Fitting a helical minibinder to a restriction endonuclease

The chemical problem at this site was how to cover a surface of mixed character. The target, a bacterial restriction endonuclease, presented greasy side chains, exposed loop backbone and charged helix faces close together. A binder had to bury the first while leaving the polar groups with partners or access to water.

The target sequence was: MRDLPWTIEKLRALPPFEFENWAVIALGGIPNKVQVGDMGLDGRIFPVGTQPADKGSMFADDWFPIQVKQTDKVGRPDIDAFQAVMEREGENGRQRGFFVAFGYSEDAKRECAAFHKRTGRIIKLLTVQEILDEEHVQKMSLRRNGS

The starting minibinder was: QWYEDLSELRKHREEHFSQQIYYFRYYYKNGDFSSEEYKNILEYLLDFIGDNDELAELVQELLDEIDQ

Modelled complex:
């Protein structure tokens, strides 16, 4: 069973692929096992109520991409790459996605706002600190429900 | 369906845990995860499950099966 809380310092020290798995799992997502050769995804969130066994694959219409980068400052090029992933599926599937990192440049934040304005698509920028803060709130809520 | 923030995702955590367990085991049995990667994923999942004894016991059983 888990003996220690995750901290920023411990998460910075993880090998990159373990950090990516940690972040995807924290959001309730499924890590991408098949490497997409160009831009790739680190994971996908399938909304509650999805029937993965019925599909025989992970390609339900309502999944949300997750991109992860173990850095203090995600920049504009990282956002551009994620936009390309969201736009490549083309049809209507990737209107919303999540990015996880320790921090984001002002240019990255501005580009997400501009992307939303021109396309209607949303990239939710999350920090590791926000995820850890939400885990703390989750523990307090579970005490209330744990009876 | 779009989750507006982490708090909305949190409302569905137990359903997401069950869904994650199913997918991880499915991919492992299909040979898509190595035993090392599957173990790492399950250990992180166990950290997030916390005090849910039923799910934690299930994940621990899956971890034990890897070494058998």
């Amino acid at each position: 069973m888990r003996d220690l809380p995750w901290t920023i310092e411990k998460l910075r020290a993880l090998p990159p692929f373990e950090f990516e798995n940690w972040a995807v799992i924290a959001l309730g997502g499924i890590p991408n096992k098949v490497q997409v050769g160009d831009m790739g995804l680190d994971g996908r969130i399938f909304p509650v109520g999805t029937q993965p066994a019925d599909k025989g694959s992970m390609f339900a219409d309502d999944w949300f991409p997750i991109q992860v980068k173990q850095t203090d400052k995600v920049g504009r090029p990282d956002i551009d790459a994620f936009q390309a992933v969201m736009e490549r599926e083309g049809e209507n599937g990737r209107q919303r996605g999540f990015f996880v990192a320790f921090g984001y440049s002002e240019d990255a934040k501005r580009e997400c706002a501009a992307f939303h304005k021109r396309t209607g698509r949303i990239i939710k920028l999350l920090t590791v600190q926000e995820i850890l803060d939400e885990e703390h709130v989750q523990k307090m809520s579970l005490r209330r429900n744990g009876s | 369906q779009w989750y507006e923030d982490l708090s909305e995702l949190r409302k569905h955590r137990e359903e997401h845990f069950s869904q994650q367990i199913y997918y991880f085991r499915y991919y492992y049995k299909n040979g898509d995860f190595s035993s090392e990667e599957y173990k790492n994923i399950l250990e992180y999942l166990l950290d997030f499950i916390g005090d849910n004894d039923e799910l934690a016991e299930l994940v621990q059983e899956l971890l034990d099966e890897i070494d058998q």

Every structure and every change in binding described here came from a computational model, and none was observed experimentally.

At the start, the binder's first helix ran from the target's Phe98 and Glu135 to the loop around its Ile30 and Phe46. The second helix lay against the target's Trp22 and Ile25. Each variant was compared with the template, meaning the best design up to that point.

We begin with Leu9Ile, in the binder's first helix, which was predicted to be helpful. Leucine had rested against the target's Phe98, while isoleucine kept that contact and also reached the target's Ile45. Moving the side chain's branch closer to the backbone probably suited the shape of this hydrophobic patch. The variant became the template.

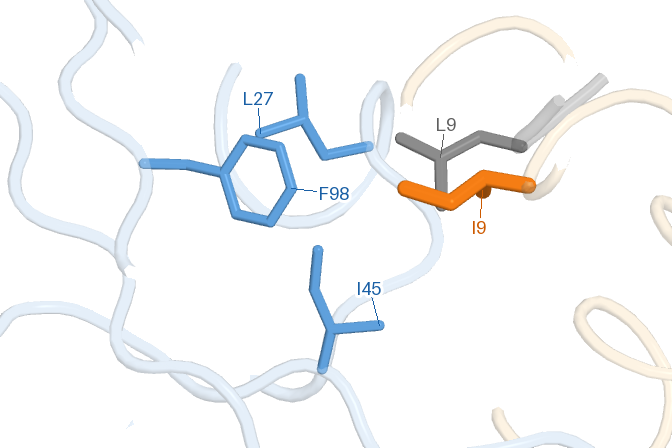
Leu9Ile is shown with the target's Leu27, Ile45 and Phe98, with the old side chain gray, the new one orange and target residues blue. Here and below, any dashes link polar atoms that lie close in one sampled model; the text goes by what most predictions agree on, which may be fewer bonds.

Tyr23Val in the first helix, together with Asp51Glu in a loop, was predicted to be harmless, though no improvement. Valine kept the tyrosine's contact with the target's Ile30 but exchanged the target's Phe46 and Pro52 for Met58 and Phe59. Aspartate had only grazed the target's Arg2, and the longer glutamate hydrogen-bonded to the backbone of the target's Met1. Gains and losses may have cancelled, and the template stayed.

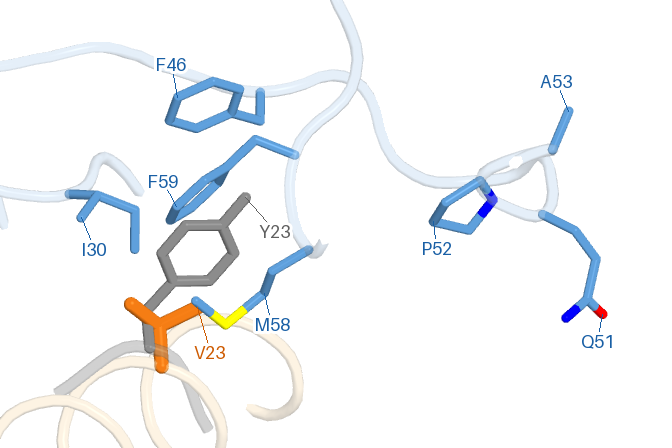
Tyr23Val is shown with target residues including Ile30, Phe46, Pro52, Met58 and Phe59.

The variant carrying Gln20Gly in the first helix and Phe48Leu in the second was predicted to bind far worse. Glutamine had hydrogen-bonded to the backbone of the target's Ile25 and Gly29, which glycine had no side chain to do. Phenylalanine had nestled among the target's Trp22, Ile25, Ala26 and Glu135. With the binder now repositioned, leucine met the target's Asn21, Ile25 and Pro31 instead. Either substitution could have removed an anchor.

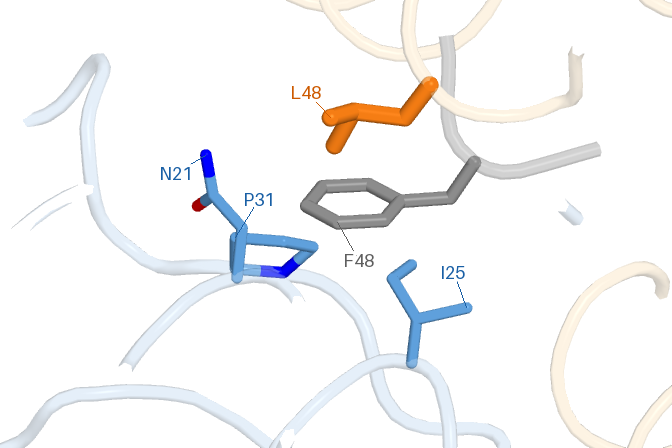
Phe48Leu is shown with the target's Asn21, Ile25 and Pro31, the old binder overlaid on the new pose.

Arg13Leu, in the first helix, combined with Phe48Ile came out far behind in the prediction. Leucine touched the target's Gln138 but could not replace arginine's salt bridge to the target's Glu135. Isoleucine gave up the ring's contacts for one with the target's Lys139, and the binder moved. A charge pair and an aromatic contact went together, so their costs could not be separated.

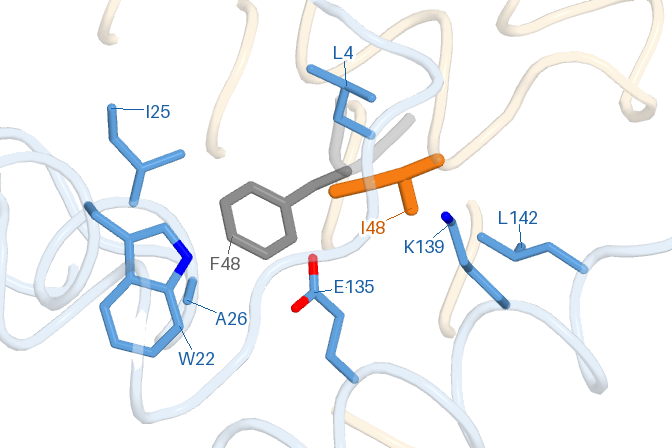
Phe48Ile is shown with target residues including Trp22, Ile25, Ala26, Glu135 and Lys139.

Leu45Phe, in the second helix, was expected to give a much weaker binder. Both side chains touched the target's Ile25, but with the ring present the binder sat differently, losing the salt bridge from its Arg13 and the hydrogen bond from its Gln20 to the backbone of that isoleucine. The likely reading was that the extra bulk did not fit the original arrangement.

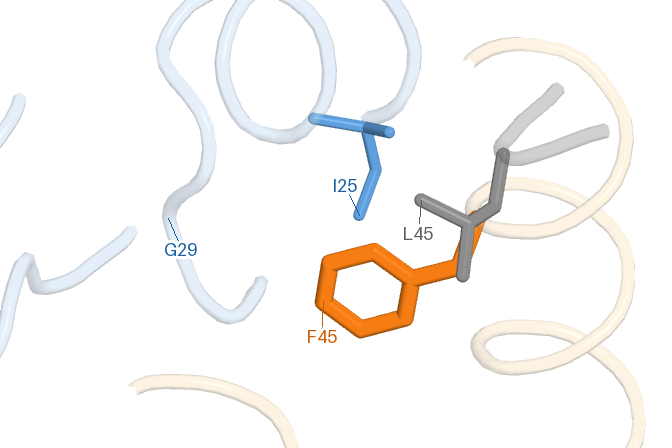
Leu45Phe is shown with the target's Ile25 and Gly29.

Trp2Pro, in the loop at the binder's beginning, was predicted to be harmful. Although tryptophan had touched the target in the starting design, it had no persistent partner in the template, and proline merely brushed the target's Arg96. The binder's Glu37 lost contact with the target's Lys33, but that had also happened in a harmless variant. The contacts left this result unexplained.

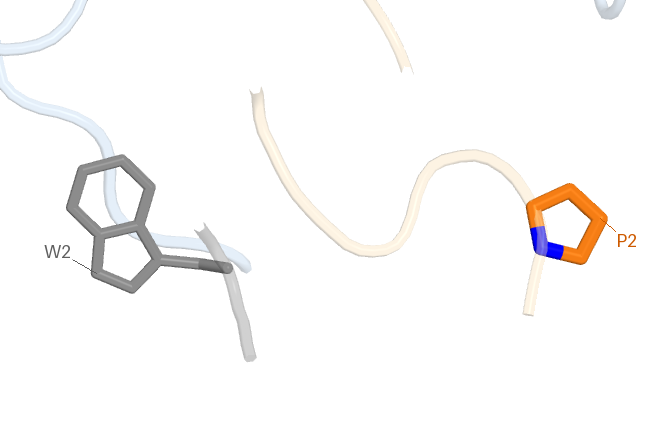
Trp2Pro is shown with the old binder overlaid on the new pose and no target residue near enough to draw.

With Asp51Phe, the prediction was for far worse binding. The loop aspartate had been at the fringe of the target's Arg2, whereas phenylalanine lay against the target's Leu142. A new hydrophobic contact was evidently not enough. Since glutamate had been tolerated here in a paired variant, this position may have preferred an acidic or water-loving side chain.

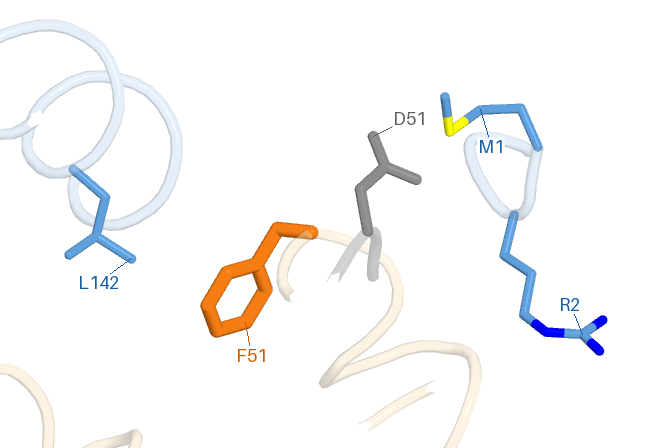
Asp51Phe is shown with the target's Met1, Arg2 and Leu142.

Phe24Trp, in the first helix, was predicted to be very harmful. Phenylalanine had fitted against the target's Ile25, Ile30 and Pro31, and tryptophan retained only Ile30. The binder was displaced, and its Arg13 salt bridge and the bond from its Gln20 to the target's Ile25 disappeared. The double ring was probably too large for the space.

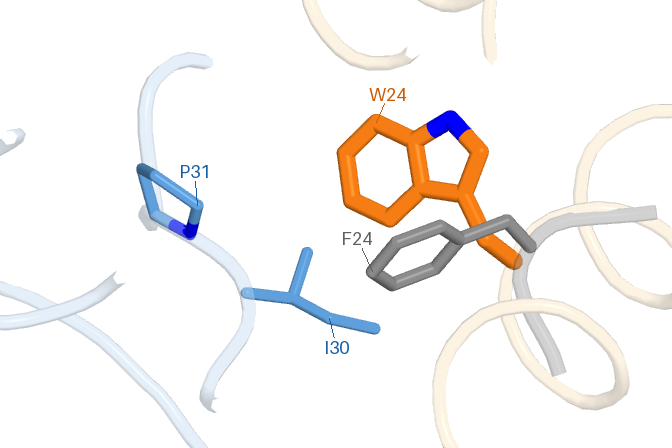
Phe24Trp is shown with the target's Ile30 and Pro31.

Arg10Tyr, also in the first helix, came out about level in the prediction. Arginine had lain along the target's Glu134 and Gln138 and formed a salt bridge with the target's Glu135. Tyrosine touched the same residues and offered Glu135 a hydrogen bond. A long hydrogen-bond donor apparently could serve here without a positive charge. The template was retained.

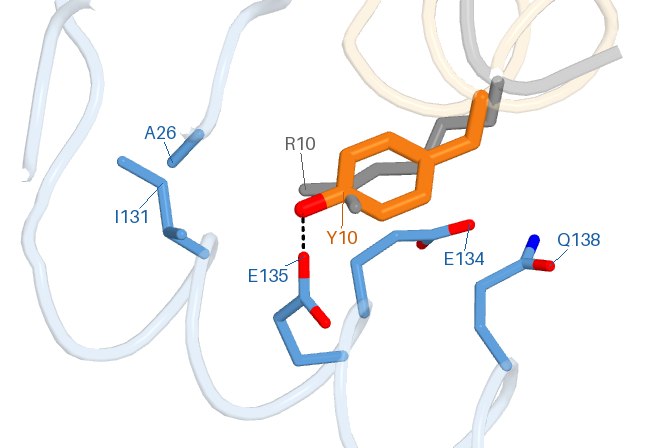
Arg10Tyr is shown with the target's Ala26, Ile131, Glu134, Glu135 and Gln138.

Asp32Lys, in the loop between the helices, was predicted to bind much worse. Old and new side chains alike only skimmed the target's Lys33, while the binder's Glu37 lost touch with that lysine and its Leu45 with the target's Ile25. Placing a positive charge near another may have been unfavorable, although such faint direct contact hardly accounted for so large a loss.

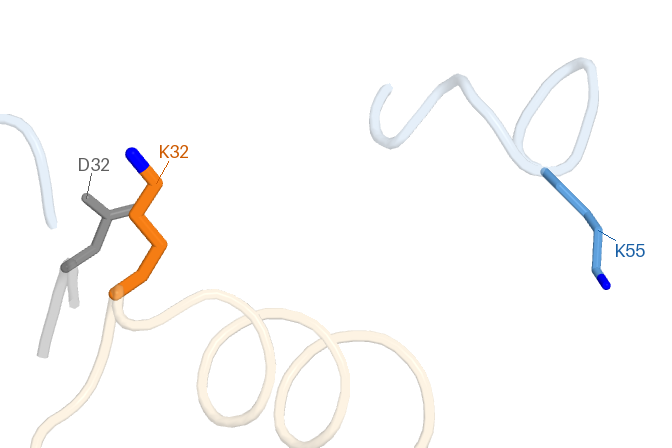
Asp32Lys is shown with the target's Lys55.

Phe24Val came out behind in the prediction. In place of the ring's contacts with the target's Ile25, Ile30 and Pro31, valine only just reached Ile30. The binder's Phe33 picked up Pro31, apparently without making up the difference. Taken with the tryptophan result, this suggested a space that valine underfilled and tryptophan overfilled.

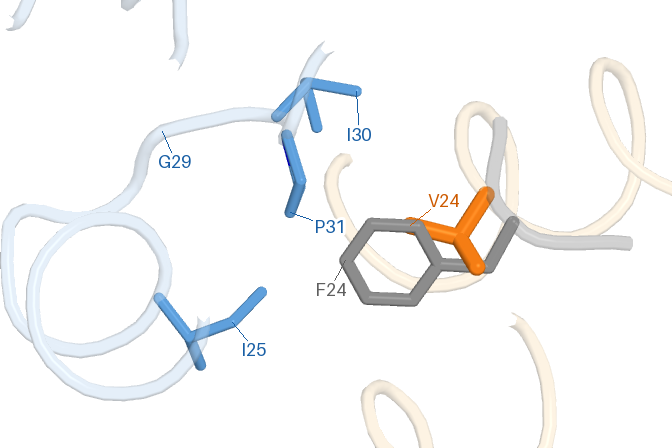
Phe24Val is shown with the target's Ile25, Gly29, Ile30 and Pro31.

Asp47Ile with Phe48Tyr, neighbors in the second helix, was expected to make a far weaker binder. Position 47 traded the target's Trp6 for Pro5. Tyrosine hydrogen-bonded to the target's Trp22 and still touched its Glu135, but lost phenylalanine's contacts with the target's Ile25 and Ala26. The hydroxyl may have pulled the ring off that nonpolar surface, though the isoleucine could also have been responsible.

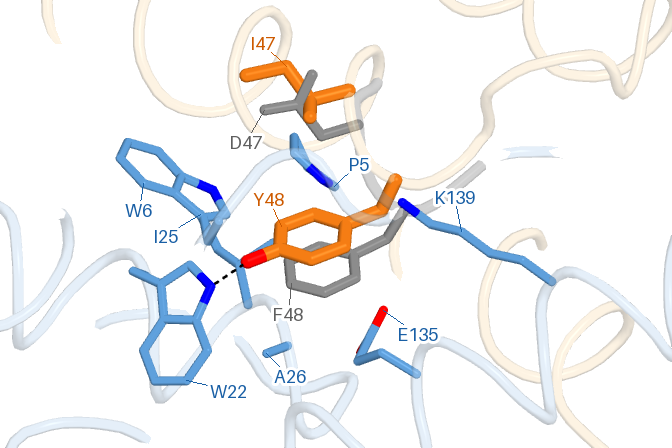
Asp47Ile and Phe48Tyr are shown with target residues including Pro5, Trp6, Trp22, Ile25, Ala26 and Glu135.

The pair Arg13Tyr and Asp47Tyr was predicted to be strongly harmful. Tyrosine at 13 found no lasting partner to replace the salt bridge with the target's Glu135. Tyrosine at 47 spread over the target's Leu4, Pro5 and Trp6, where aspartate had touched only Trp6, and added hydrogen bonds. Meanwhile the binder's Gln20 lost its bond to the target's Ile25. New contacts at the edge seemingly did not repay these losses.

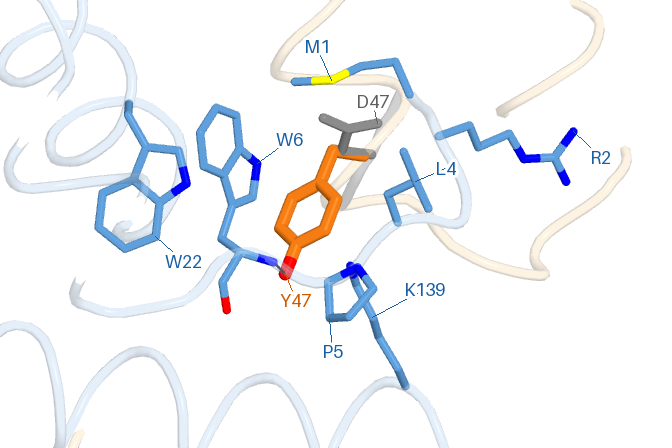
Asp47Tyr is shown with target residues including Leu4, Pro5, Trp6 and Lys139.

Asp5Tyr, just before the first helix, together with Arg10Ser was predicted to bind worse. Aspartate had hovered near the target's Arg96, Phe98 and Lys124, and tyrosine settled against Phe98. Serine hydrogen-bonded to the target's Glu134 and touched its Gln138, but no longer engaged its Glu135. Either that lost reach or the removal of an acid near basic residues might have explained the decline.

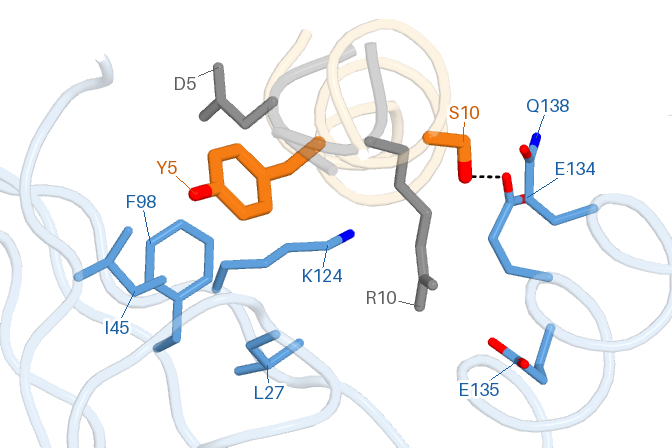
Asp5Tyr and Arg10Ser are shown with target residues including Phe98, Lys124, Glu134, Glu135 and Gln138.

Arg10Glu with Gln19Arg, both in the first helix, fell far behind in the prediction. Glutamate still touched the target's Glu134 and Gln138, but forfeited the salt bridge and brought negative charge to an acidic surface. Arginine at 19 swapped glutamine's bond to the backbone of the target's Pro47 for bonds to the target's Thr50 and contact with its Phe46. Repulsion at position 10 was a plausible cause, though it was not tested alone.

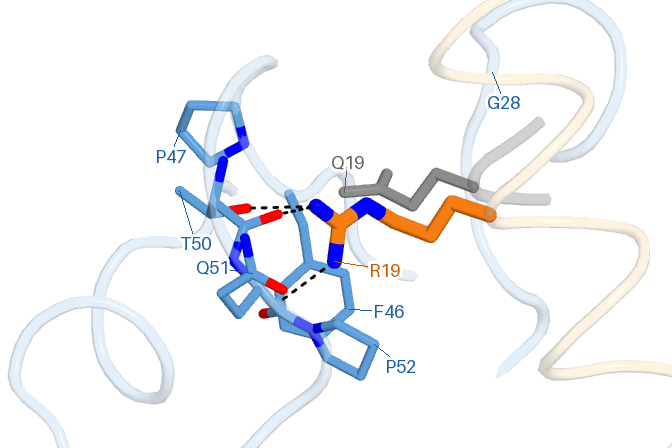
Gln19Arg is shown with target residues including Phe46, Pro47 and Thr50.

Phe33Tyr in the connecting loop, together with Tyr44Ile in the second helix, was predicted to bind better. Tyrosine at 33 preserved the contact with the target's Lys33 and added a hydrogen bond to the backbone of the target's Pro31. Isoleucine at 44 gave up contact and a hydrogen bond with the target's Glu18 but stayed against its Asn21, Trp22 and Ile25. The binder's Arg13 also gained a bond to the target's Gln138. The added hydroxyl, the more compact hydrophobe or both may have helped, and this variant became the template.

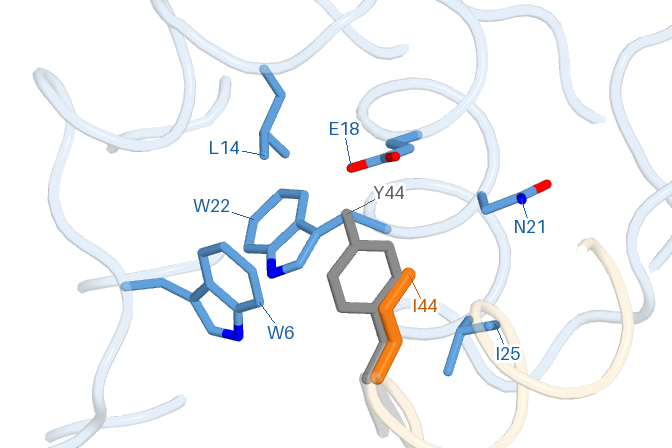
Tyr44Ile is shown with the target's Trp6, Leu14, Glu18, Asn21, Trp22 and Ile25.

That design was the best overall. It carried Leu9Ile, Phe33Tyr and Tyr44Ile, had a confidently modelled interface, and was predicted to bind far better than the starting design.

Its sequence was: QWYEDLSEIRKHREEHFSQQIYYFRYYYKNGDYSSEEYKNILEILLDFIGDNDELAELVQELLDEIDQ

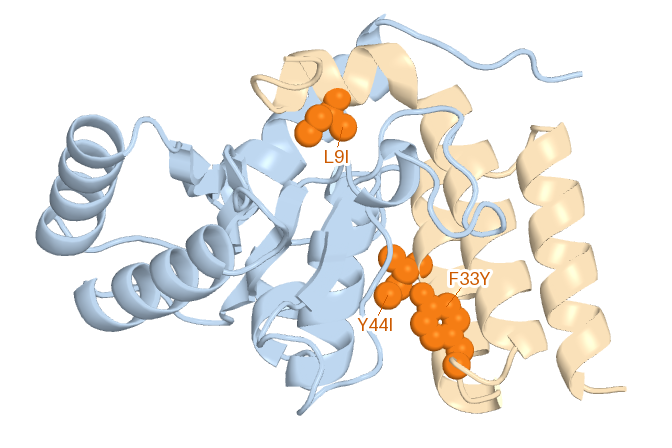
The final complex is shown with the target pale blue, the binder pale orange and the side chains that differ from the start as orange spheres.

So what did this target want from a binder? The predictions favored hydrophobic side chains of well-matched size: isoleucine at binder position 9 against the target's Phe98, phenylalanine at 24 against its Ile30 and Pro31, and leucine at 45 against its Ile25. With less certainty, because they were only changed in pairs, they favored isoleucine at 44 and phenylalanine at 48 over the target's Trp22 and Ile25, glutamine at 20 and tyrosine at 33 for bonding to target backbone, and arginine at 13 facing the target's Glu135. Position 10 accepted either arginine or tyrosine as a long donor to that same glutamate.

The predictions argued against larger rings at binder positions 24 and 45, a small side chain at 24, proline at 2, lysine at 32, phenylalanine at 51 and, tentatively, an acid at 10. Above all, they favored preserving the fit around the target's Ile25 and Glu135 over collecting extra contacts at the rim.